Fitting an antibody to the loops of a restriction enzyme domain

A site made mostly of loops poses a mixed chemical problem: exposed backbone needs hydrogen-bond partners, hydrophobic side chains need cover, and acidic and basic groups lie close together. Here that site belongs to a Bifidobacterium protein containing a type I restriction enzyme R protein N-terminal domain, and the binder is an antibody Fv. All structures and binding effects described are computed, and none has been measured.

Target sequence: MSNTGFKVRFDENGDIVDILGGGCLKSTPEEKVRQRFIETLINEYHYPANTIRREVPIQHGSKELRDKDGNPVRADIVVYASKAACLNRDQGKINFVVECKQVRRRAGRRGENHP

Starting antibody: VH: EVQLVQSGAEVKKPGASVKVSCKASGYNFTKSYMYWVRQAPGQGLEWIGEIYPARGSTNFNEKFKSRATLTVDTSTSTAYLELSSLRSEDTAVYYCARGSRFRYWGQGTLVTVSS VL: DIQMTQSPSSLSASVGDRVTITCKASQNVLLQLAWFQQKPGKAPKGLIYSAKKLASGVPSRFSGSGSGTDFTLTISSLQPEDFATYYCQQWAGIVITFGQGTKVEIK

Predicted starting complex, target first:
């Protein structure tokens, strides 16, 4: 059974309550877009909420992949193949990755929407 | 300091309507959800619905959707619950609460519905 | 709607007892579960949020555990002021729902 009916909410300070249960996030335009897309993945496309993570660091071997400025490369949204793969952040079992803004591409990631 | 001050107790006849107010202070009223919850005597907590004051958008427990109206007056930082077509089983204490974790609650408003 | 079922509905306990209350969701709510305490004539008071996090000012004898569908509130050593009714609540869904409550009474 899918986790239908999830909703993005805002806390008493106007910050976003992470739809994935991760606490409160700054209500930036970027985070609003990410949260709305996750809401759509769950509610419209029926991906289980427990297979989805946000801002996932990308590993190359045992090391965190970094861009040319030394910053960690992070996927905006990752949908894993299973609950177990999501819990363990198993990069070998990613279903797909979503980049919420297409102006940004990093080595080892692809911008891909699954509407 | 965050405060939620509700209107006083009401006695109504079946078929009437009641409008309960909740005046908020001490926070950004427009950027935080306001929730309405009721509790019949000797019974548990029952969520009625929510309103996001900045947009006026609402969601309801399906049980109340046809009879409940949630509104706000941002100039006075006041939220309102109106419940129509009252029945004896609507006798309850009605609470407003704010924030995603229901951190702040009003003092409650007893609504008694009797012939 | 996501149904929340608490167990037990009521219990009797003595000061100093360890008390465990369970809450089961009809579908996955991740960590979006809270626990509330309510005394007669008062509004509910938050104890635990995000399944495991203690609310400010709540004594450390209260703890929460679980994720997904199965959650537990534990009071490690019951105190006289802990005799109350306890509710779980999920806020993951569009419709927010509460458990039916667990009344903790003095034995």

Numbering is sequential along each chain and follows no antibody scheme. In the starting model, CDR-L3 hydrogen-bonds to the backbone of target G5 and K7, while CDR-L1 covers target F6 and L20. Heavy-chain E50 forms a salt bridge with target R9, and heavy-chain R101 and R103 pair with target E12. Each candidate is compared with the reference, the best design so far, beginning with this antibody.

1. With heavy-chain R55N+G99S, predicted affinity decreases. In the reference, R55 of CDR-H2 sits near the like-charged target R36, and G99 of CDR-H3 grazes target E12. Removing a repulsion looks reasonable, but the candidate cannot be placed reliably on the target, and neither substitution can be blamed alone.

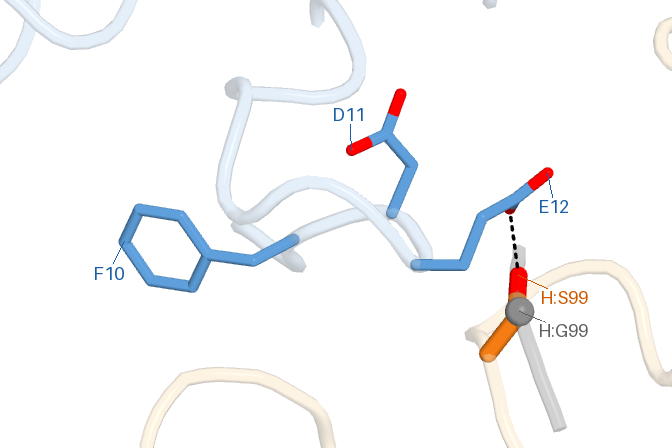
Heavy-chain G99S near target F10, D11 and E12, with the old side chain gray, the new one orange and target residues blue. Throughout, dashed lines are the polar contacts of just the one model drawn; the text counts only contacts that most of the models share.

2. Light-chain L30W+I96L gives a poorer predicted binder. L30 of CDR-L1 nestles among target F6, L20, A49 and N50, while I96 of CDR-L3 rests against target R9. Tryptophan may be too bulky for the first site, although there is no dependable model of the complex to check this against.

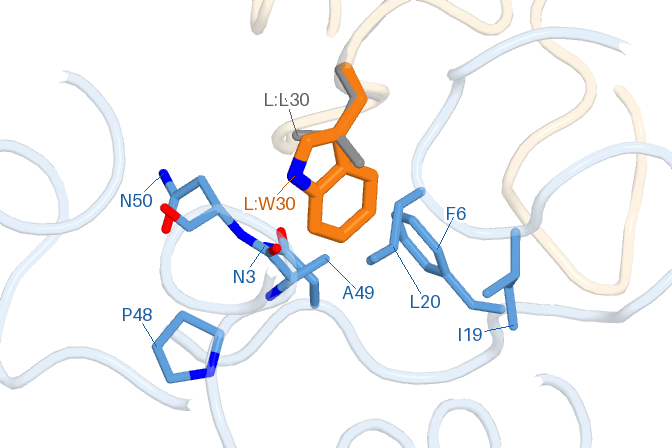
Light-chain L30W, overlaid on the reference pose, among target F6, L20, A49 and N50.

3. Heavy-chain S100K is predicted to be deleterious. This CDR-H3 serine lies against target D11, so a lysine might have offered a salt bridge. No clear binding mode emerges, however, and the position may simply suit a short side chain.

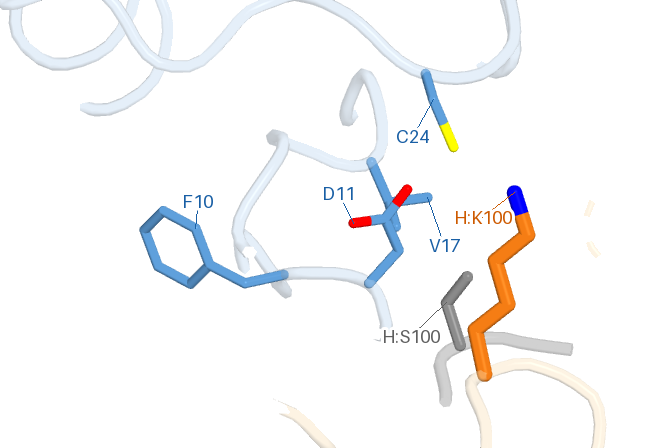
Heavy-chain S100K with target F10, D11, V17 and C24.

4. With light-chain I96L alone, computed binding goes down. Isoleucine contacts target R9, whereas the leucine candidate has no well-defined pose. As the two residues are isomers, the position of the branch probably matters. This substitution could also account for some of the loss in candidate 2.

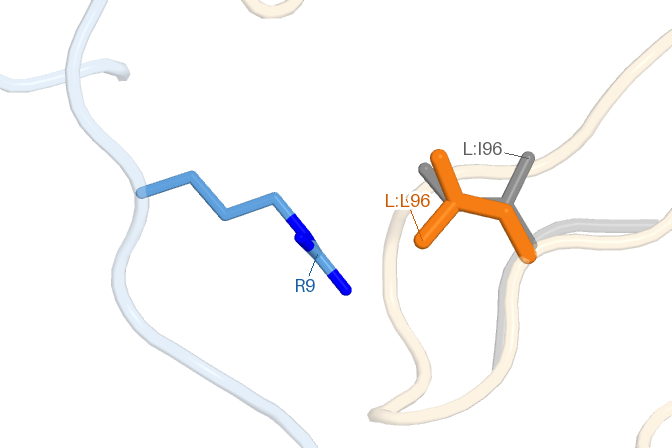
Light-chain I96L beside target R9.

5. Heavy-chain N59R with light-chain N28M+G93S+I94T is expected to be a weaker binder. In the reference, heavy-chain N59 of CDR-H2 meets target K7, and light-chain N28 of CDR-L1 skims target F6 and N50. Light-chain G93 and I94 hydrogen-bond through their backbones to target R9, and I94 also pairs with target G5. Charge repulsion near K7 or a disturbed CDR-L3 could be responsible, but the new geometry is uncertain.

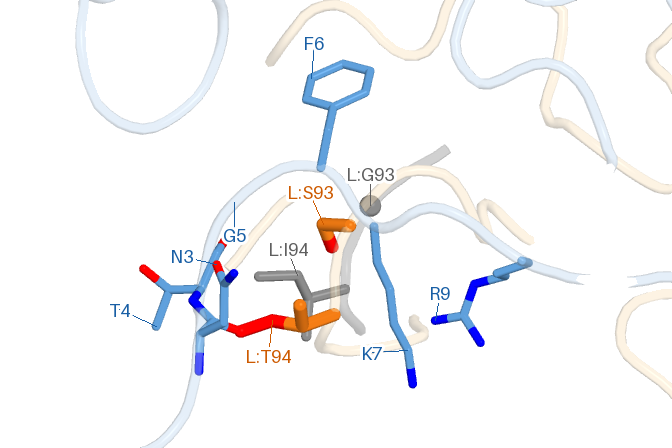
Light-chain G93S+I94T along target N3 to K7 and R9.

6. Light-chain L31N+A92V is a far better predicted binder and becomes the reference. In CDR-L1, leucine hardly reached target G21, whereas asparagine sits against it and hydrogen-bonds to its backbone, a natural match for an amide. In CDR-L3, valine keeps alanine's contact with target F6 and backbone pairing with K7, while offering more hydrophobic surface. Light-chain I2 and I94 gain contacts with target T4 and F6, respectively, although hydrogen bonds elsewhere to K7, E12 and I19 are lost. Either substitution, or both, may supply the gain.

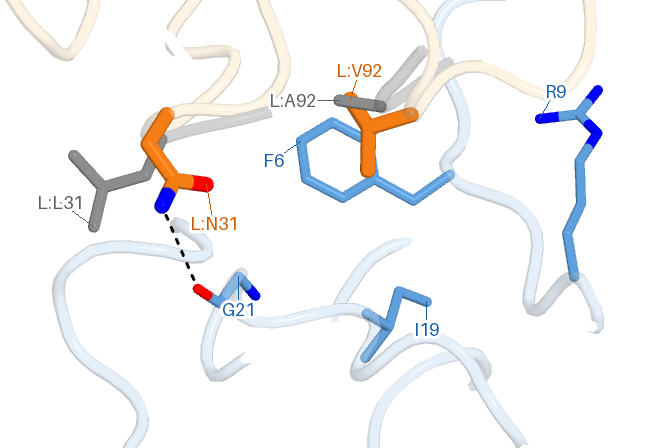
Light-chain L31N+A92V with target F6, R9, I19 and G21.

7. For heavy-chain Y33W with light-chain G93E+I94A+I96R, predicted affinity decreases sharply. Heavy-chain Y33 of CDR-H1 lies against target R9 and F10. All three light-chain positions also engage R9, and I94 additionally covers target N3, G5, F6 and K7. No reliable pose results, plausibly because alanine gives up that cover and arginine brings a positive charge beside R9.

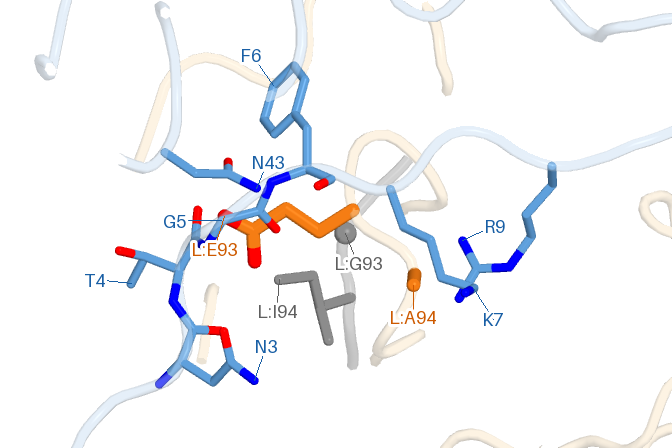
Light-chain G93E+I94A, overlaid on the reference pose, near target N3 to K7, R9 and N43.

8. Heavy-chain Y35N is predicted to be neutral and is not kept. This CDR-H1 tyrosine only brushes target R9, and asparagine makes no lasting contact, so little seems to be at stake. Elsewhere, heavy-chain S100 picks up target R9 while light-chain I2 leaves target T4.

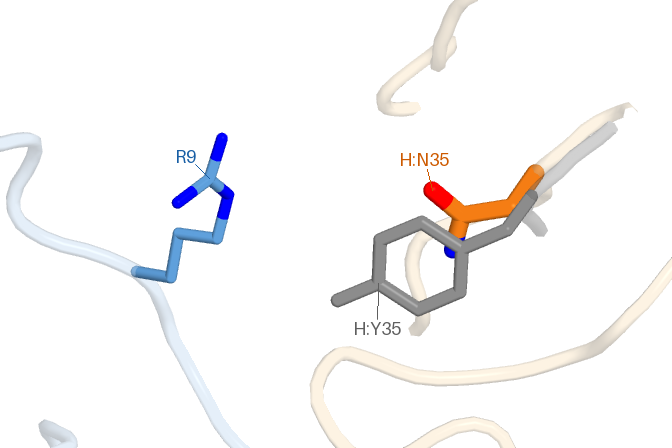
Heavy-chain Y35N near target R9.

9. Light-chain Q27D+G93L is expected to be a much weaker binder. Q27 of CDR-L1 hydrogen-bonds to the backbone of target T4, and the G93 backbone binds target R9. Aspartate is shorter and lacks glutamine's side-chain donor, while leucine may crowd the loop or restrict its conformation. Both explanations are tentative, since the complex is poorly defined.

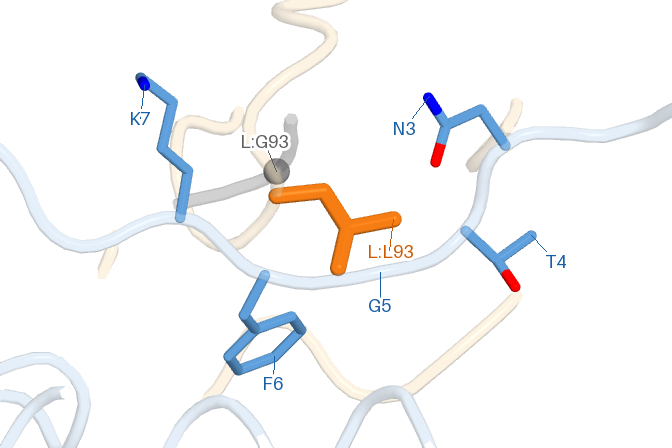
Light-chain G93L, overlaid on the reference pose, beside target N3 to K7.

10. With heavy-chain Y52N+S100R and light-chain Q27K+I94F, computed binding goes down steeply. Heavy-chain Y52 of CDR-H2 contacts target F10, and heavy-chain S100 now hydrogen-bonds to target E12 as well as touching D11. Light-chain Q27 and I94 hold the target's N-terminal stretch. The candidate has no trustworthy pose, so the cause is unresolved, though arginine may share lysine's difficulty at heavy-chain position 100.

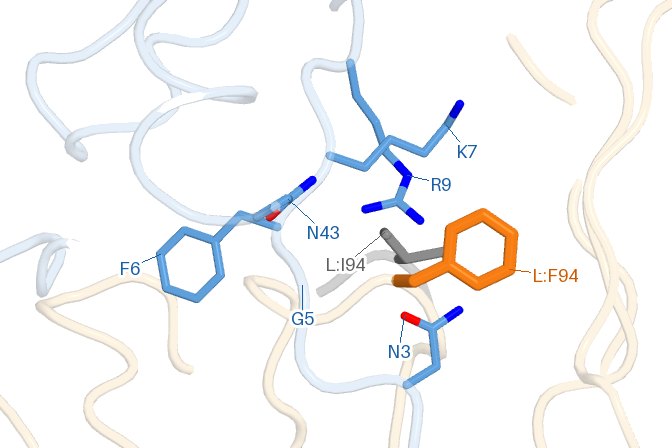
Light-chain I94F, overlaid on the reference pose, with target N3, G5, F6, K7 and R9.

11. Heavy-chain Y52H with light-chain V95F leaves predicted affinity about the same, and the reference stands. Histidine touches target F10 more lightly than tyrosine did, and in CDR-L3 phenylalanine loosens valine's contact with target N3. Light-chain I2 and I94 also lose some packing. A new salt bridge from heavy-chain E50 to target K7, and a contact from heavy-chain K31 to target N13, may compensate.

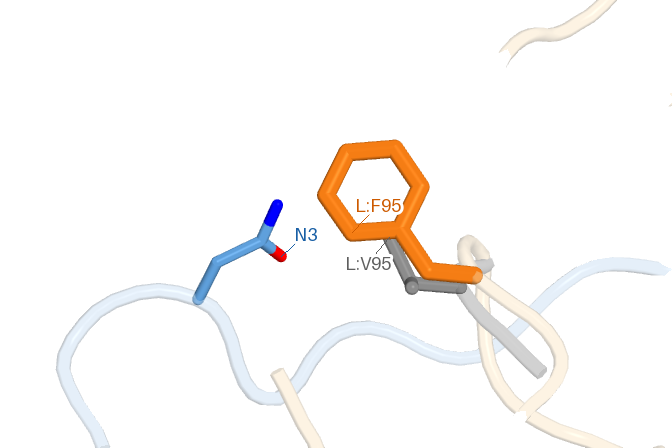
Light-chain V95F next to target N3.

12. Heavy-chain Y33D is predicted to be beneficial and is carried forward. Tyrosine lay against target R9 and F10. Aspartate keeps the R9 contact and hydrogen-bonds to the F10 backbone through both its side chain and its own backbone. Heavy-chain S32 gains a bond to the target D11 backbone, heavy-chain Y35 meets R9, and heavy-chain E50 bridges to K7, while light-chain I2 loses T4. The smaller residue probably lets CDR-H1 approach the target's main chain. Its charge may also suit R9, although no salt bridge between them appears.

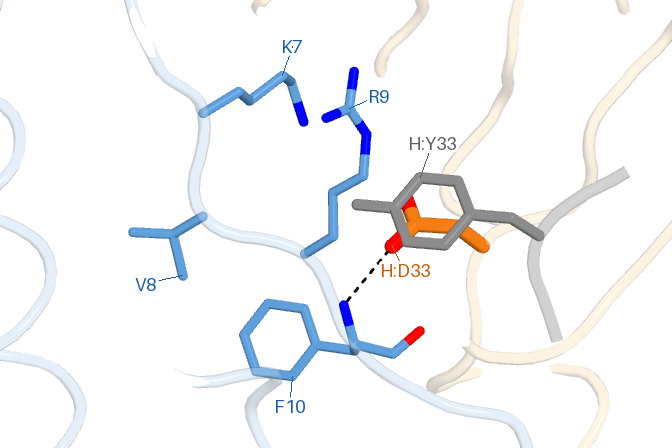
Heavy-chain Y33D with target K7, V8, R9 and F10.

13. Light-chain Q32E+G93E makes a far poorer predicted binder. Q32 of CDR-L1 hydrogen-bonds to the backbones of target D18 and I19. Glutamate has nearly the same shape, but it loses the amide donor and brings negative charge near D18. The glycine whose backbone binds target R9 is also replaced, and without a credible pose either change remains suspect.

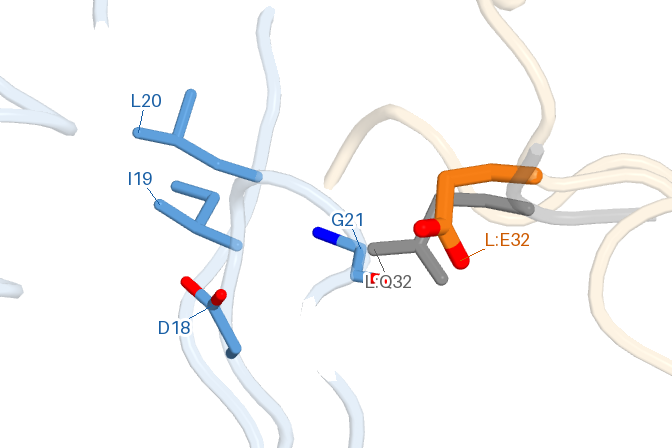
Light-chain Q32E, overlaid on the reference pose, beside target D18 to G21.

14. With heavy-chain R98I+G99A+R103G and light-chain W91Y, predicted affinity increases, and all four enter the reference. In CDR-H3, R98 had no persistent contact, whereas isoleucine settles against target E12. A99 lightly touches target R9, F10 and D11, and G103 gives up a salt bridge to E12. Light-chain Y91 preserves tryptophan's backbone bond to R9. Heavy-chain N28 now pairs with the E12 backbone and contacts target N13, although some packing around R9 is lost. A closer fit around E12 may outweigh the lost charge pair, but no substitution can be credited individually.

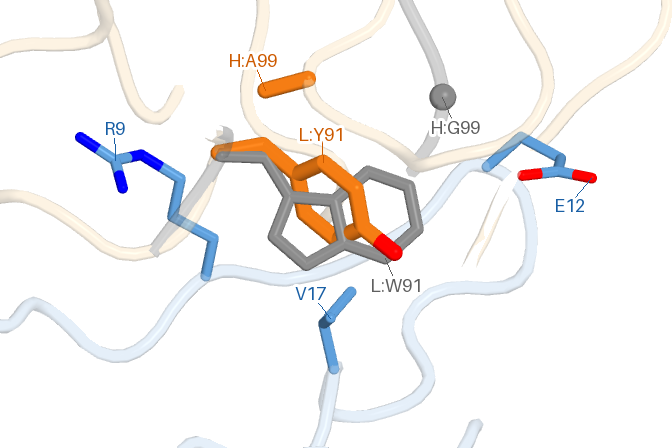
Light-chain W91Y and heavy-chain G99A with target R9, E12 and V17.

15. Light-chain L30G is expected to be a weaker binder. Leucine covered target F6, L20, A49 and N50, and glycine holds none of these contacts. As the only substitution, it points fairly directly to the value of burying this largely hydrophobic patch.

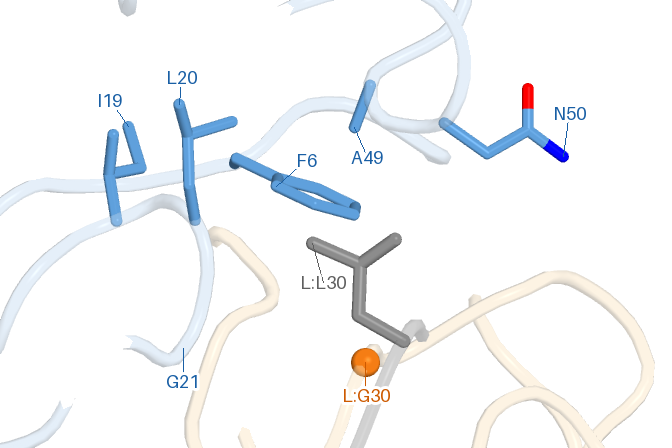
Light-chain L30G facing target F6, L20, A49 and N50.

16. Heavy-chain S32R+N59Y with light-chain N31Y+Y91F is predicted to be strongly deleterious. Heavy-chain S32 bonds to the backbones of target D11 and E12, and light-chain N31 to that of target G21. Heavy-chain N59 touches target K7, and light-chain Y91 binds R9 through its backbone. Bulky replacements for the small polar residues could prevent close approach, but the pose is too uncertain to confirm it.

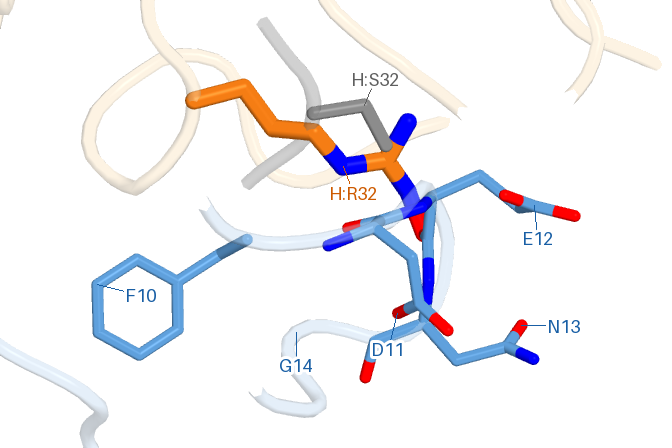
Heavy-chain S32R alongside target F10 to G14.

The best design overall is candidate 14, a far better predicted binder than the start, with a confidently modelled interface. It carries heavy-chain Y33D+R98I+G99A+R103G and light-chain L31N+W91Y+A92V.

Final antibody: VH: EVQLVQSGAEVKKPGASVKVSCKASGYNFTKSDMYWVRQAPGQGLEWIGEIYPARGSTNFNEKFKSRATLTVDTSTSTAYLELSSLRSEDTAVYYCAIASRFGYWGQGTLVTVSS VL: DIQMTQSPSSLSASVGDRVTITCKASQNVLNQLAWFQQKPGKAPKGLIYSAKKLASGVPSRFSGSGSGTDFTLTISSLQPEDFATYYCQQYVGIVITFGQGTKVEIK

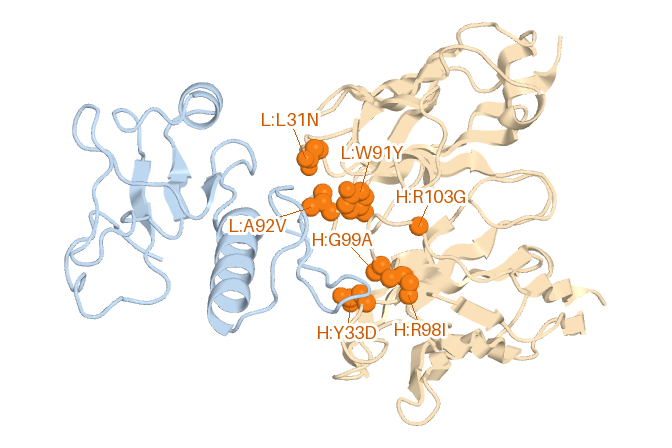
The final complex, with the target pale blue, the antibody pale orange and side chains that differ from the start as orange spheres.

The predictions favor a binder that satisfies this target's exposed backbone with compact polar residues. Heavy-chain N28, S32 and D33 follow target F10 to E12, while the amides of light-chain N31 and Q32 serve target D18, I19 and G21. The backbone of light-chain residues 91 to 94 holds target G5, K7 and R9, and acidic heavy-chain E50 pairs with both basic residues.

For packing, they favor medium-sized aliphatic side chains: light-chain L30 over target F6 and L20, light-chain V92 and I94 around F6, light-chain I96 against R9, and heavy-chain I98 against E12.

The clearest things to avoid are stripping the side chain from light-chain L30, changing light-chain I96 to leucine, and putting lysine at heavy-chain position 100. Light-chain G93 and I94 also look worth preserving, although they were only ever replaced alongside other residues. At this site, close fit and backbone hydrogen bonds appear to be a better guide to predicted affinity than adding positive charge opposite target D11 and E12.